# Tuning a minibinder against a lupin replication protein A OB fold

The starting design was a 65-residue minibinder that laid its C-terminal strand alongside a target strand, with its helices resting on neighbouring hydrophobic surface. The target was a Lupinus protein containing the first OB fold domain of replication protein A 70 kDa DNA-binding subunit B/D. All structures and binding outcomes here were computed, not measured.

Target sequence: MSMSRPFDLLKDLNDSKHLWKIAVRVNEIWYVQLPPKPGHLEMILMDCKGDKIQVSVKKDEFNEWREKLVENKTYVMHNFNVMLNDLQFKACDHAYRMQFTAGTTLKERDFPDIPQFEYDFKKFGEILDGNFQPFLLVDIIGVVDKLIFKQTEATLKKVIFNVKDFVGDVITCTLWDSHAMKFFNYYNNNQPIGEAMIILLTNARVKEGQGSFFIF

Starting binder: DDDDDDEEFLKRLKSELSKSDNFSDDLVEYLENPKVSISVKKELFAYAISLKGKKKVYLIIIKLF

Computed backbone of the complex, before any changes:
Amino acid sequence: MSMSRPFDLLKDLNDSKHLWKIAVRVNEIWYVQLPPKPGHLEMILMDCKGDKIQVSVKKDEFNEWREKLVENKTYVMHNFNVMLNDLQFKACDHAYRMQFTAGTTLKERDFPDIPQFEYDFKKFGEILDGNFQPFLLVDIIGVVDKLIFKQTEATLKKVIFNVKDFVGDVITCTLWDSHAMKFFNYYNNNQPIGEAMIILLTNARVKEGQGSFFIF
Amino acid sequence: DDDDDDEEFLKRLKSELSKSDNFSDDLVEYLENPKVSISVKKELFAYAISLKGKKKVYLIIIKLF
């Protein structure tokens, strides 16, 4: 293992240069398709200090990276753009975000000092008190309390249900389309079990409406 | 409390959960217990997620983005 140049820390990334060298874990990776725009990959990376940053990979580079980038694996990454995080909906609170370029290189390498990914769940009490950033996406966990509503057209369109956290606060969640279908199929197929149904929603938007806060 | 005490407690809780016929109910009981440290609760979340897809775990994960 070569240690000739120290790794840059994620907290220190900014838009003043582009020759960065980082050691990171891929905490989350997902594909975004927002027609008419080309799709792209998004990632959350974490370094040895536990700091996080969001990364985009354009579709033109997608095939090169899709087999190399795996959740929970660790990498050395070089040569990427850093810019102010101007995303409308943010998956983490770093002031900057990354974008891969044609010159970006990465290599899988073991870094046992980078923490394991752990969810940082938003407390429902904070949501209910209005202590959240409207455009910062959150992760939540709780017990499905009851199904309030479902709307079916040609296919299942949306579901609305309550989730109770582990201190007893309750929020209302709305899921649409494929997410609604996944939820309802699981809920309906497992209803006879009679045990608490635990739900984890990641990268959820918090929205105030009609005197309530919604997760979707 | 000492981190070593939490580690032994966590091992015991994981062992009890792995044997449970009512995994989800027992997990919720631990997560709702104010005497269980936040560190232990986080490890129990990670453990439960690592078991997703097993029939005795009534847990669904939806990635919205």

Binder Tyr58, Ile60, Ile62 and Leu64 formed backbone hydrogen bonds with target Ile198, Leu200 and Thr202. From the binder's helices, Val28, Leu31 and Glu32 gathered around target Phe166, while Phe45 met target Phe121 and Ile141. Every change below was made in the binder.

## 1. Ile60 to Arg and Leu64 to Phe

Introducing Ile60 to Arg and Leu64 to Phe brought a steep decline in predicted binding, with no reliable placement on the target. Ile60 had nestled among target Lys182, Tyr186, Met197 and Ile199, and Leu64 against target Leu175, His179 and Ala204. A positive charge in a greasy site beside lysine seemed unfavorable, though the bulkier phenylalanine may also have contributed.

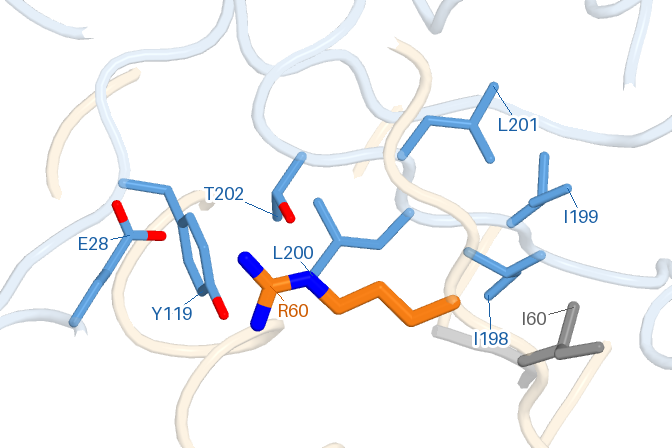
Ile60 to Arg is overlaid on the earlier pose near target Ile198, Ile199 and Leu200, with the old side chain gray, the new one orange and target residues blue. Throughout, dashed lines are the polar contacts of just the one model drawn; the discussion ignores those that don't recur across predictions.

## 2. Ile60 to His

Upon changing Ile60 to His, the complex was predicted to form far less readily. This change alone left the binder without a convincing position, suggesting that a flat, polar ring was a poor substitute for isoleucine against target Tyr186 and Ile199.

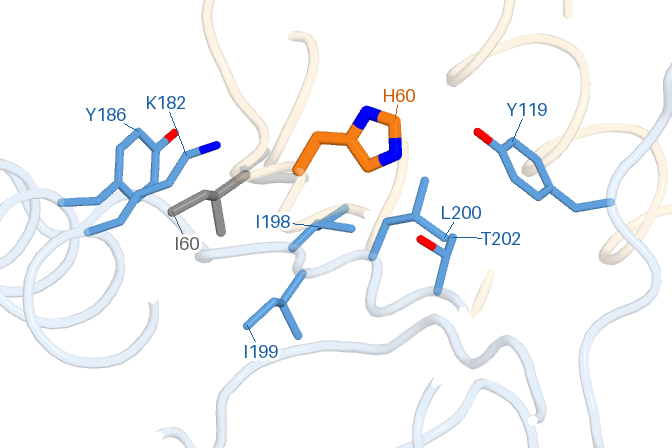
Ile60 to His is shown with target Lys182, Tyr186 and Ile199.

## 3. Asn22 to Ser and Leu31 to Met

Computationally, the binder carrying Asn22 to Ser and Leu31 to Met bound comparably to the starting design. Residue 22 still touched target Glu195, and residue 31 still leaned on target Phe166. Each swap preserved polar or hydrophobic character, which probably explained the tie. Neither was kept.

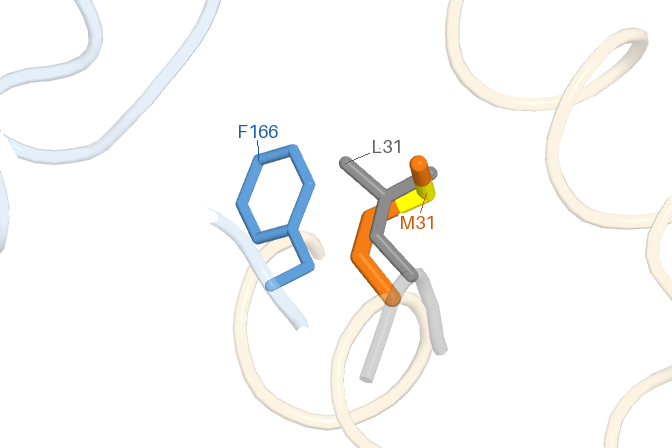
Leu31 to Met is shown beside target Phe166.

## 4. Tyr58 to Phe, Leu59 to Ile and Lys63 to Gln

Tyr58 to Phe, Leu59 to Ile and Lys63 to Gln on this target: a large predicted impairment. Previously, Tyr58 had contacted target Asn190, Ile193 and Glu195, Leu59 had covered target Ile198, and Lys63 had formed a salt bridge with target Glu71. Losing that charge pair may have hurt, but with three changes and no trustworthy complex, the cause stayed open.

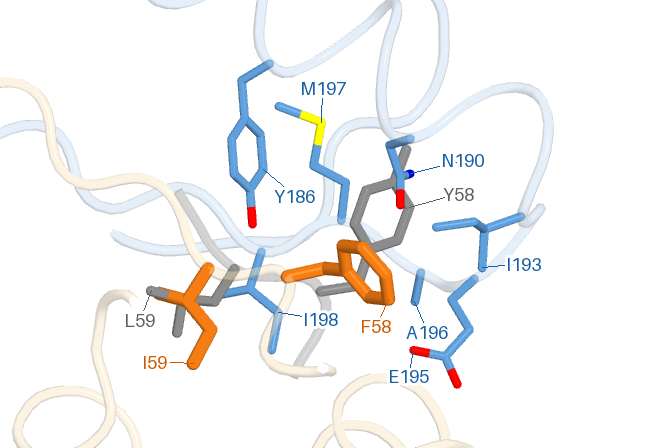
Tyr58 to Phe and Leu59 to Ile appear with target Tyr186, Asn190, Glu195 and Ile198.

## 5. Ile60 to Met

Binding-wise, the Ile60 to Met variant was predicted to be impaired. Methionine preserved the strand pairing and most neighbours, trading target Lys182 for Phe183. The penalty was milder than with histidine, suggesting that hydrophobicity met part of this site's needs and that isoleucine's branched, strand-favoring shape also mattered.

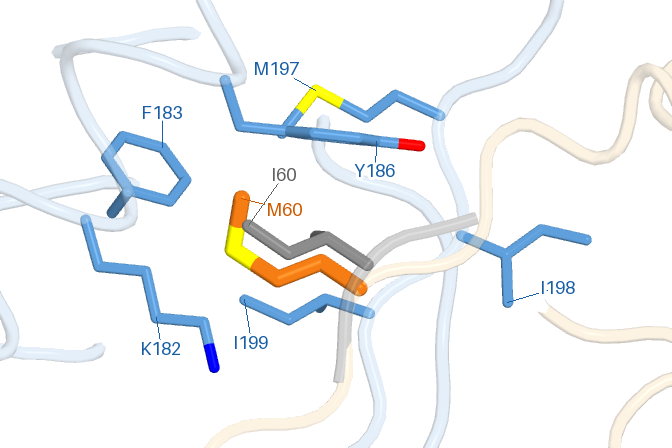
Ile60 to Met is shown among target Lys182, Phe183, Tyr186 and Met197.

## 6. Asn22 to Thr

The Asn22 to Thr variant was compared with the best design so far, still the original, and its predicted binding was judged far worse. Asn22 had touched target Glu195 from a loop, whereas the variant could not be placed reliably. Since serine had been tolerated, threonine's branching may have strained the loop; the contact itself did not explain the drop.

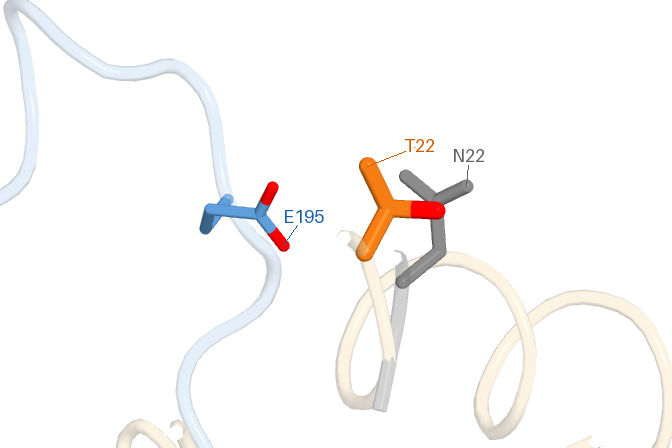
Asn22 to Thr is shown beside target Glu195.

## 7. Val28 to Ala, Leu31 to Met and Phe45 to Met

Combining Val28 to Ala, Leu31 to Met and Phe45 to Met gave a sharp fall in predicted binding and an uncertain pose. Val28 had contacted target Val143, Phe166 and Ile198, and Phe45 had met target Phe121 and Ile141. Met31 had been tolerated in design 3, so reduced hydrophobic bulk at the other positions was the likelier cause.

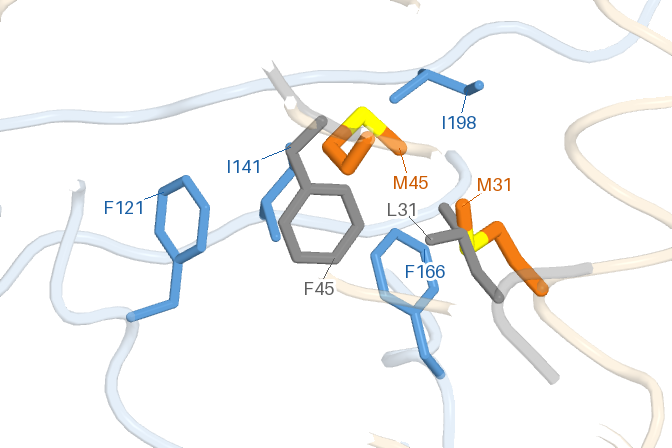
Phe45 to Met and Leu31 to Met appear with target Phe121, Ile141, Phe166 and Ile198.

## 8. Glu32 to Asp

Upon changing Glu32 to Asp, the modelled complex formed far less readily, and no dependable arrangement emerged. Glu32 had lain against target Phe166. Aspartate kept the charge, so its shorter reach or weaker helix preference may have been responsible.

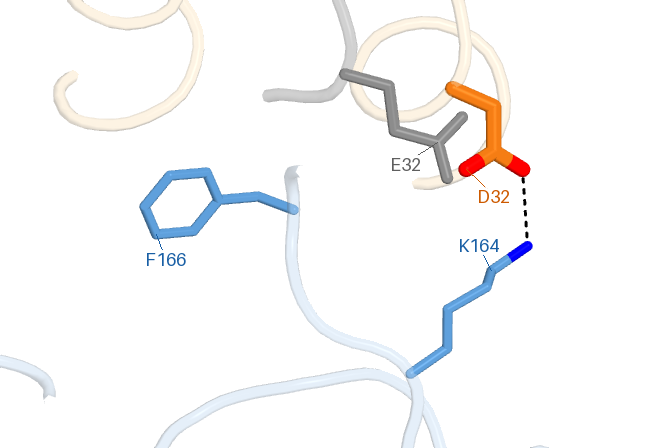
Glu32 to Asp is shown with target Lys164 and Phe166.

## 9. Asp25 to Arg and Lys63 to Gln

In the calculations, the binder carrying Asp25 to Arg and Lys63 to Gln bound very unfavorably compared with the best design so far. Asp25 had sat near the like-charged target Glu195, so reversing its charge looked helpful on paper. However, it had also hydrogen-bonded to the backbone of target Ala196, and Gln63 could not replace the salt bridge to target Glu71. No clear pose resulted, and either change could have been the cause.

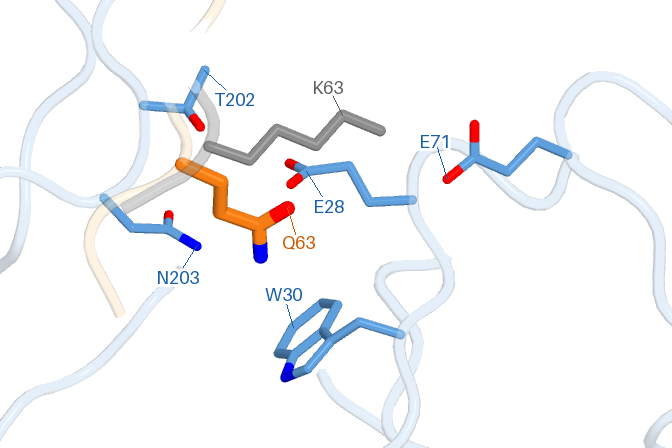
Lys63 to Gln is shown with target Glu28, Trp30 and Glu71.

## 10. Tyr58 to Asn

Tyr58 to Asn on this target: a large predicted improvement. Tyrosine had rested against target Asn190, Ile193 and Glu195. Asparagine kept the backbone pairing with target Ile198, tucked against Ala196 and Met197, and added hydrogen bonds to Tyr186 and the Ala196 backbone. A short amide apparently suited these polar groups better than a bulky ring.

Elsewhere, the backbone of binder Phe23 gained a hydrogen bond to target Glu195, while some hydrophobic contacts disappeared, including binder Leu27 against target Ile198. Asn58 was carried forward.

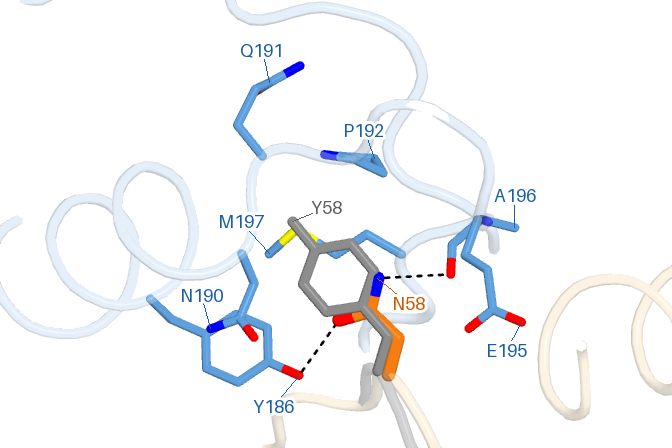
Tyr58 to Asn is shown with target Tyr186, Asn190, Ala196 and Met197.

## 11. Tyr47 to Thr and Leu64 to Asn

In predicted binding, the variant with Tyr47 to Thr and Leu64 to Asn was improved. Tyr47 had made no consistent contact, whereas threonine reached target Ile198. Asn64 gave up leucine's packing against target Leu175, His179, Ala204 and Phe216, but stayed paired with Thr202 and hydrogen-bonded to the Asn203 backbone.

The binder also shifted: its Phe23 and Asp25 left target Glu195, and its Lys35, Val36 and Ser37 engaged target Gln116, Phe117 and Glu118. This new loop contact may have helped, though neither change could be credited alone. Both were kept.

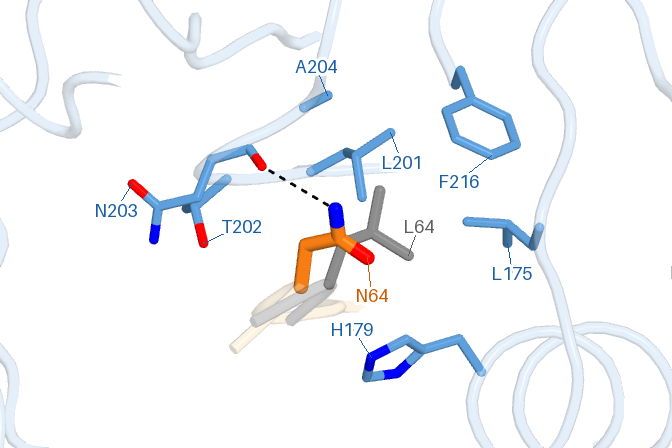
Leu64 to Asn is shown with target Leu175, His179, Thr202 and Asn203.

## 12. Ala46 to Val and Asn58 to His

The variant with Ala46 to Val and Asn58 to His was weighed against design 11, and its computed binding was judged worse. Ala46 had contacted target Phe166, while valine only grazed target Phe121. His58 kept hydrogen bonds to target Glu195 and Ile198 but lost asparagine's bonds to Ala196 and its packing on Tyr186, Asn190 and Met197. The binder moved and lost its new loop contacts, perhaps because one or both larger side chains fitted poorly.

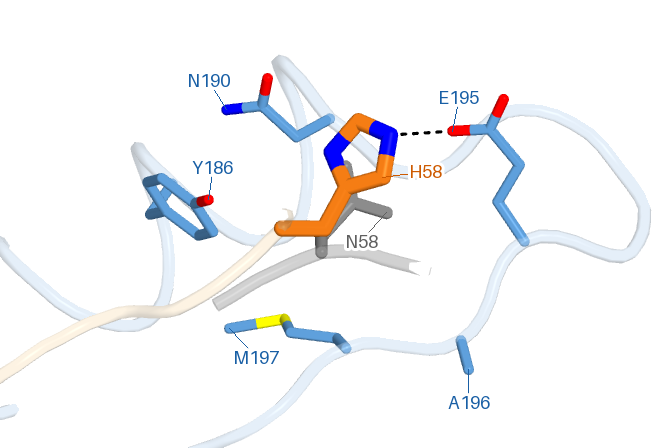
Asn58 to His is shown with target Tyr186, Glu195 and Ala196.

## 13. Lys54 to Val and Phe65 to His

Introducing Lys54 to Val and Phe65 to His produced a large decline in expected binding. Valine lost lysine's contact with target Ala196. Phe65 had spanned target Trp30, Ala91, Leu137 and Asn203, but histidine retained only Trp30. The binder's loop contacts at 35 to 37 also vanished. Thinner packing at both ends of the binder strand was a plausible cause.

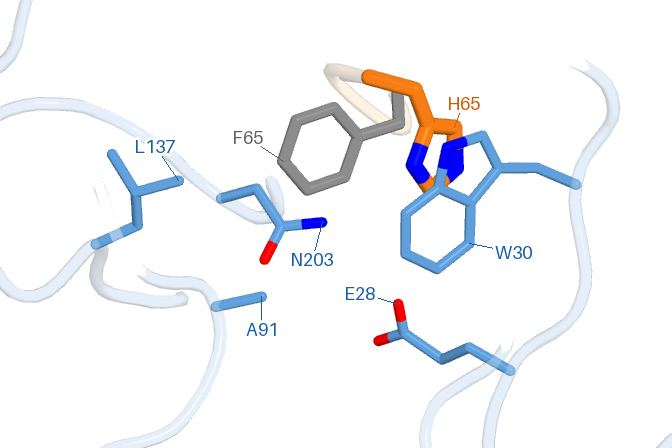
Phe65 to His is shown with target Trp30, Ala91, Leu137 and Asn203.

## 14. Val40 to Glu and Asn64 to Gln

With Val40 to Glu and Asn64 to Gln, the complex was expected to form far less readily. Val40 had fitted against target Glu118, Tyr119 and Phe121; glutamate kept only Phe121, possibly because Glu118 repelled it. The longer Gln64 bonded to target His179 but lost the hydrogen bond to the Asn203 backbone. Binder residues 35 to 37 again let go, and the two changes' effects could not be separated.

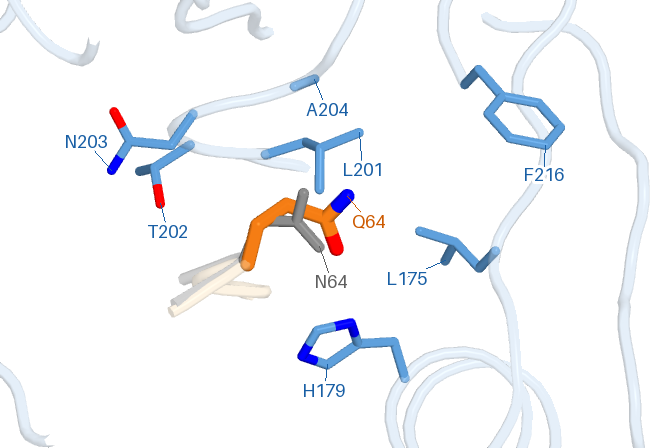
Asn64 to Gln is shown with target His179, Leu201, Thr202 and Asn203.

## 15. Ala48 to Leu

Computationally, the binder carrying Ala48 to Leu bound much less favorably than the best design so far. Alanine had only brushed target Ile198, and leucine made fuller contact. Yet the binder shifted, bringing its Ser24 and Asp25 against target Glu195 and losing its hold on target Gln116, Phe117 and Glu118. The added bulk seemed to gain local packing at the expense of the wider fit.

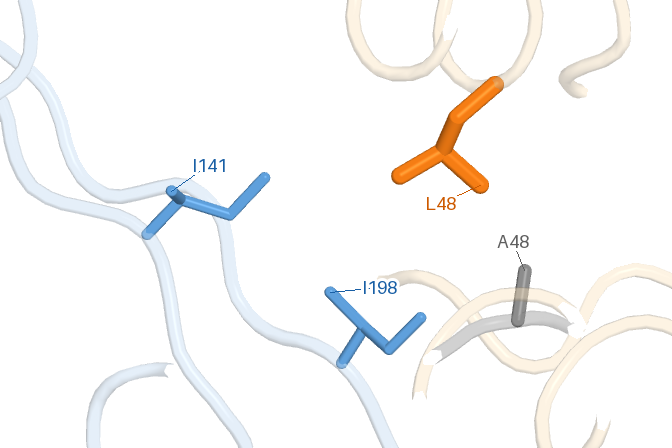
Ala48 to Leu is shown near target Ile141 and Ile198, with the old binder overlaid on the new pose.

## 16. Tyr30 to Phe, Glu43 to Met and Leu44 to Ser

Tyr30 to Phe, Glu43 to Met and Leu44 to Ser on this target: a predicted impairment. Phe30 settled against target Phe117 and Leu200, which tyrosine had only skimmed. Met43 added contact with target Phe166 but gave up a salt bridge to target Lys123, and Ser44 scarcely reached target Ile141 and Ile198, which leucine had covered. Those losses probably outweighed the gains, and design 11 remained the best design so far.

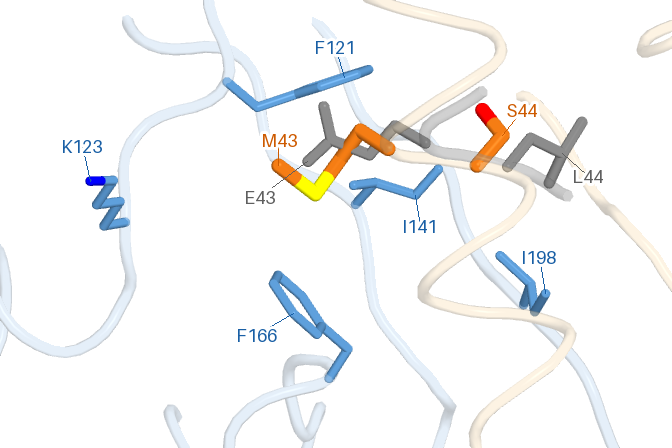
Glu43 to Met and Leu44 to Ser appear with target Lys123, Ile141, Phe166 and Ile198.

## 17. Tyr30 to Phe, Lys35 to Gln and Phe65 to Met

Binding-wise, the variant with Tyr30 to Phe, Lys35 to Gln and Phe65 to Met was predicted to be improved. Lacking tyrosine's hydroxyl, Phe30 again lay against the hydrophobic target Phe117 and Leu200. Where Lys35 had simply touched target Gln116 and Phe117, Gln35 paired backbones with them and hydrogen-bonded to target Asn72. Met65 held on to target Trp30 and Asn203 but lost Ala91 and Leu137, and binder Asn64 shed some contacts too. Firmer anchoring around target Phe117 may have explained the gain, though no change was isolated. All three were kept.

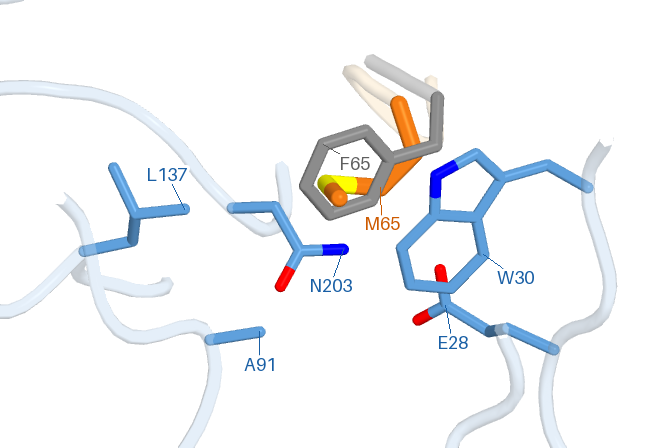
Phe65 to Met is shown with target Trp30, Ala91, Leu137 and Asn203.

## The best design and what the predictions favored

Design 17 was the best overall, with far better predicted binding than the start. It carried Tyr30 to Phe, Lys35 to Gln, Tyr47 to Thr, Tyr58 to Asn, Leu64 to Asn and Phe65 to Met, and its interface was modelled with confidence.

Final binder: DDDDDDEEFLKRLKSELSKSDNFSDDLVEFLENPQVSISVKKELFATAISLKGKKKVNLIIIKNM

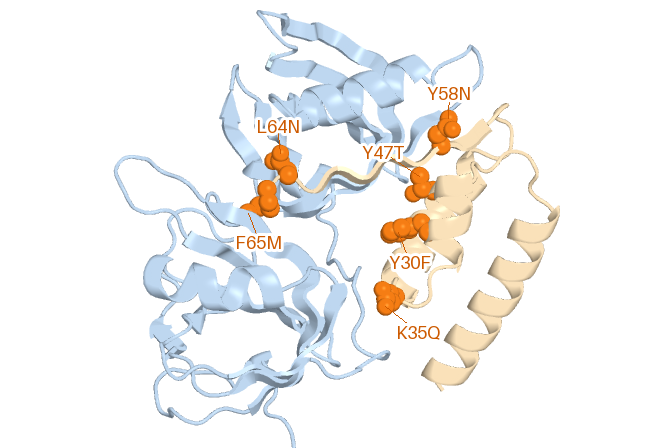
The whole final complex is shown with the target pale blue, the binder pale orange and side chains that differ from the start as orange spheres.

The predictions favored a binder strand paired with target Ile198, Leu200 and Thr202, presenting hydrophobic Ile60 and Ile62 to the adjacent target helix. Isoleucine beat every replacement tried at 60, while 62 was never varied. Short amides suited the strand's ends, where they could bond to target backbone: clearly at 58, and less certainly at 64.

Beyond the strand, the favored binder held its loop at 35 to 37 against target Gln116 to Glu118, with Phe30 alongside. Its Val40, Leu44 and Thr47 covered largely hydrophobic surface, its nonpolar residue 65 met target Trp30, and its Glu43 and Lys63 paired with target Lys123 and Glu71. Support for these came from contacts and combined changes.

The predictions argued against polar or charged residues at binder position 60, extra bulk at 48 and, more tentatively, shrinking hydrophobic contacts or removing salt bridges. Even the modest changes to Thr22 and Asp32 were costly in the starting design. Once the binder's loop had engaged target Gln116 to Glu118, every design that lost that contact was predicted to bind worse.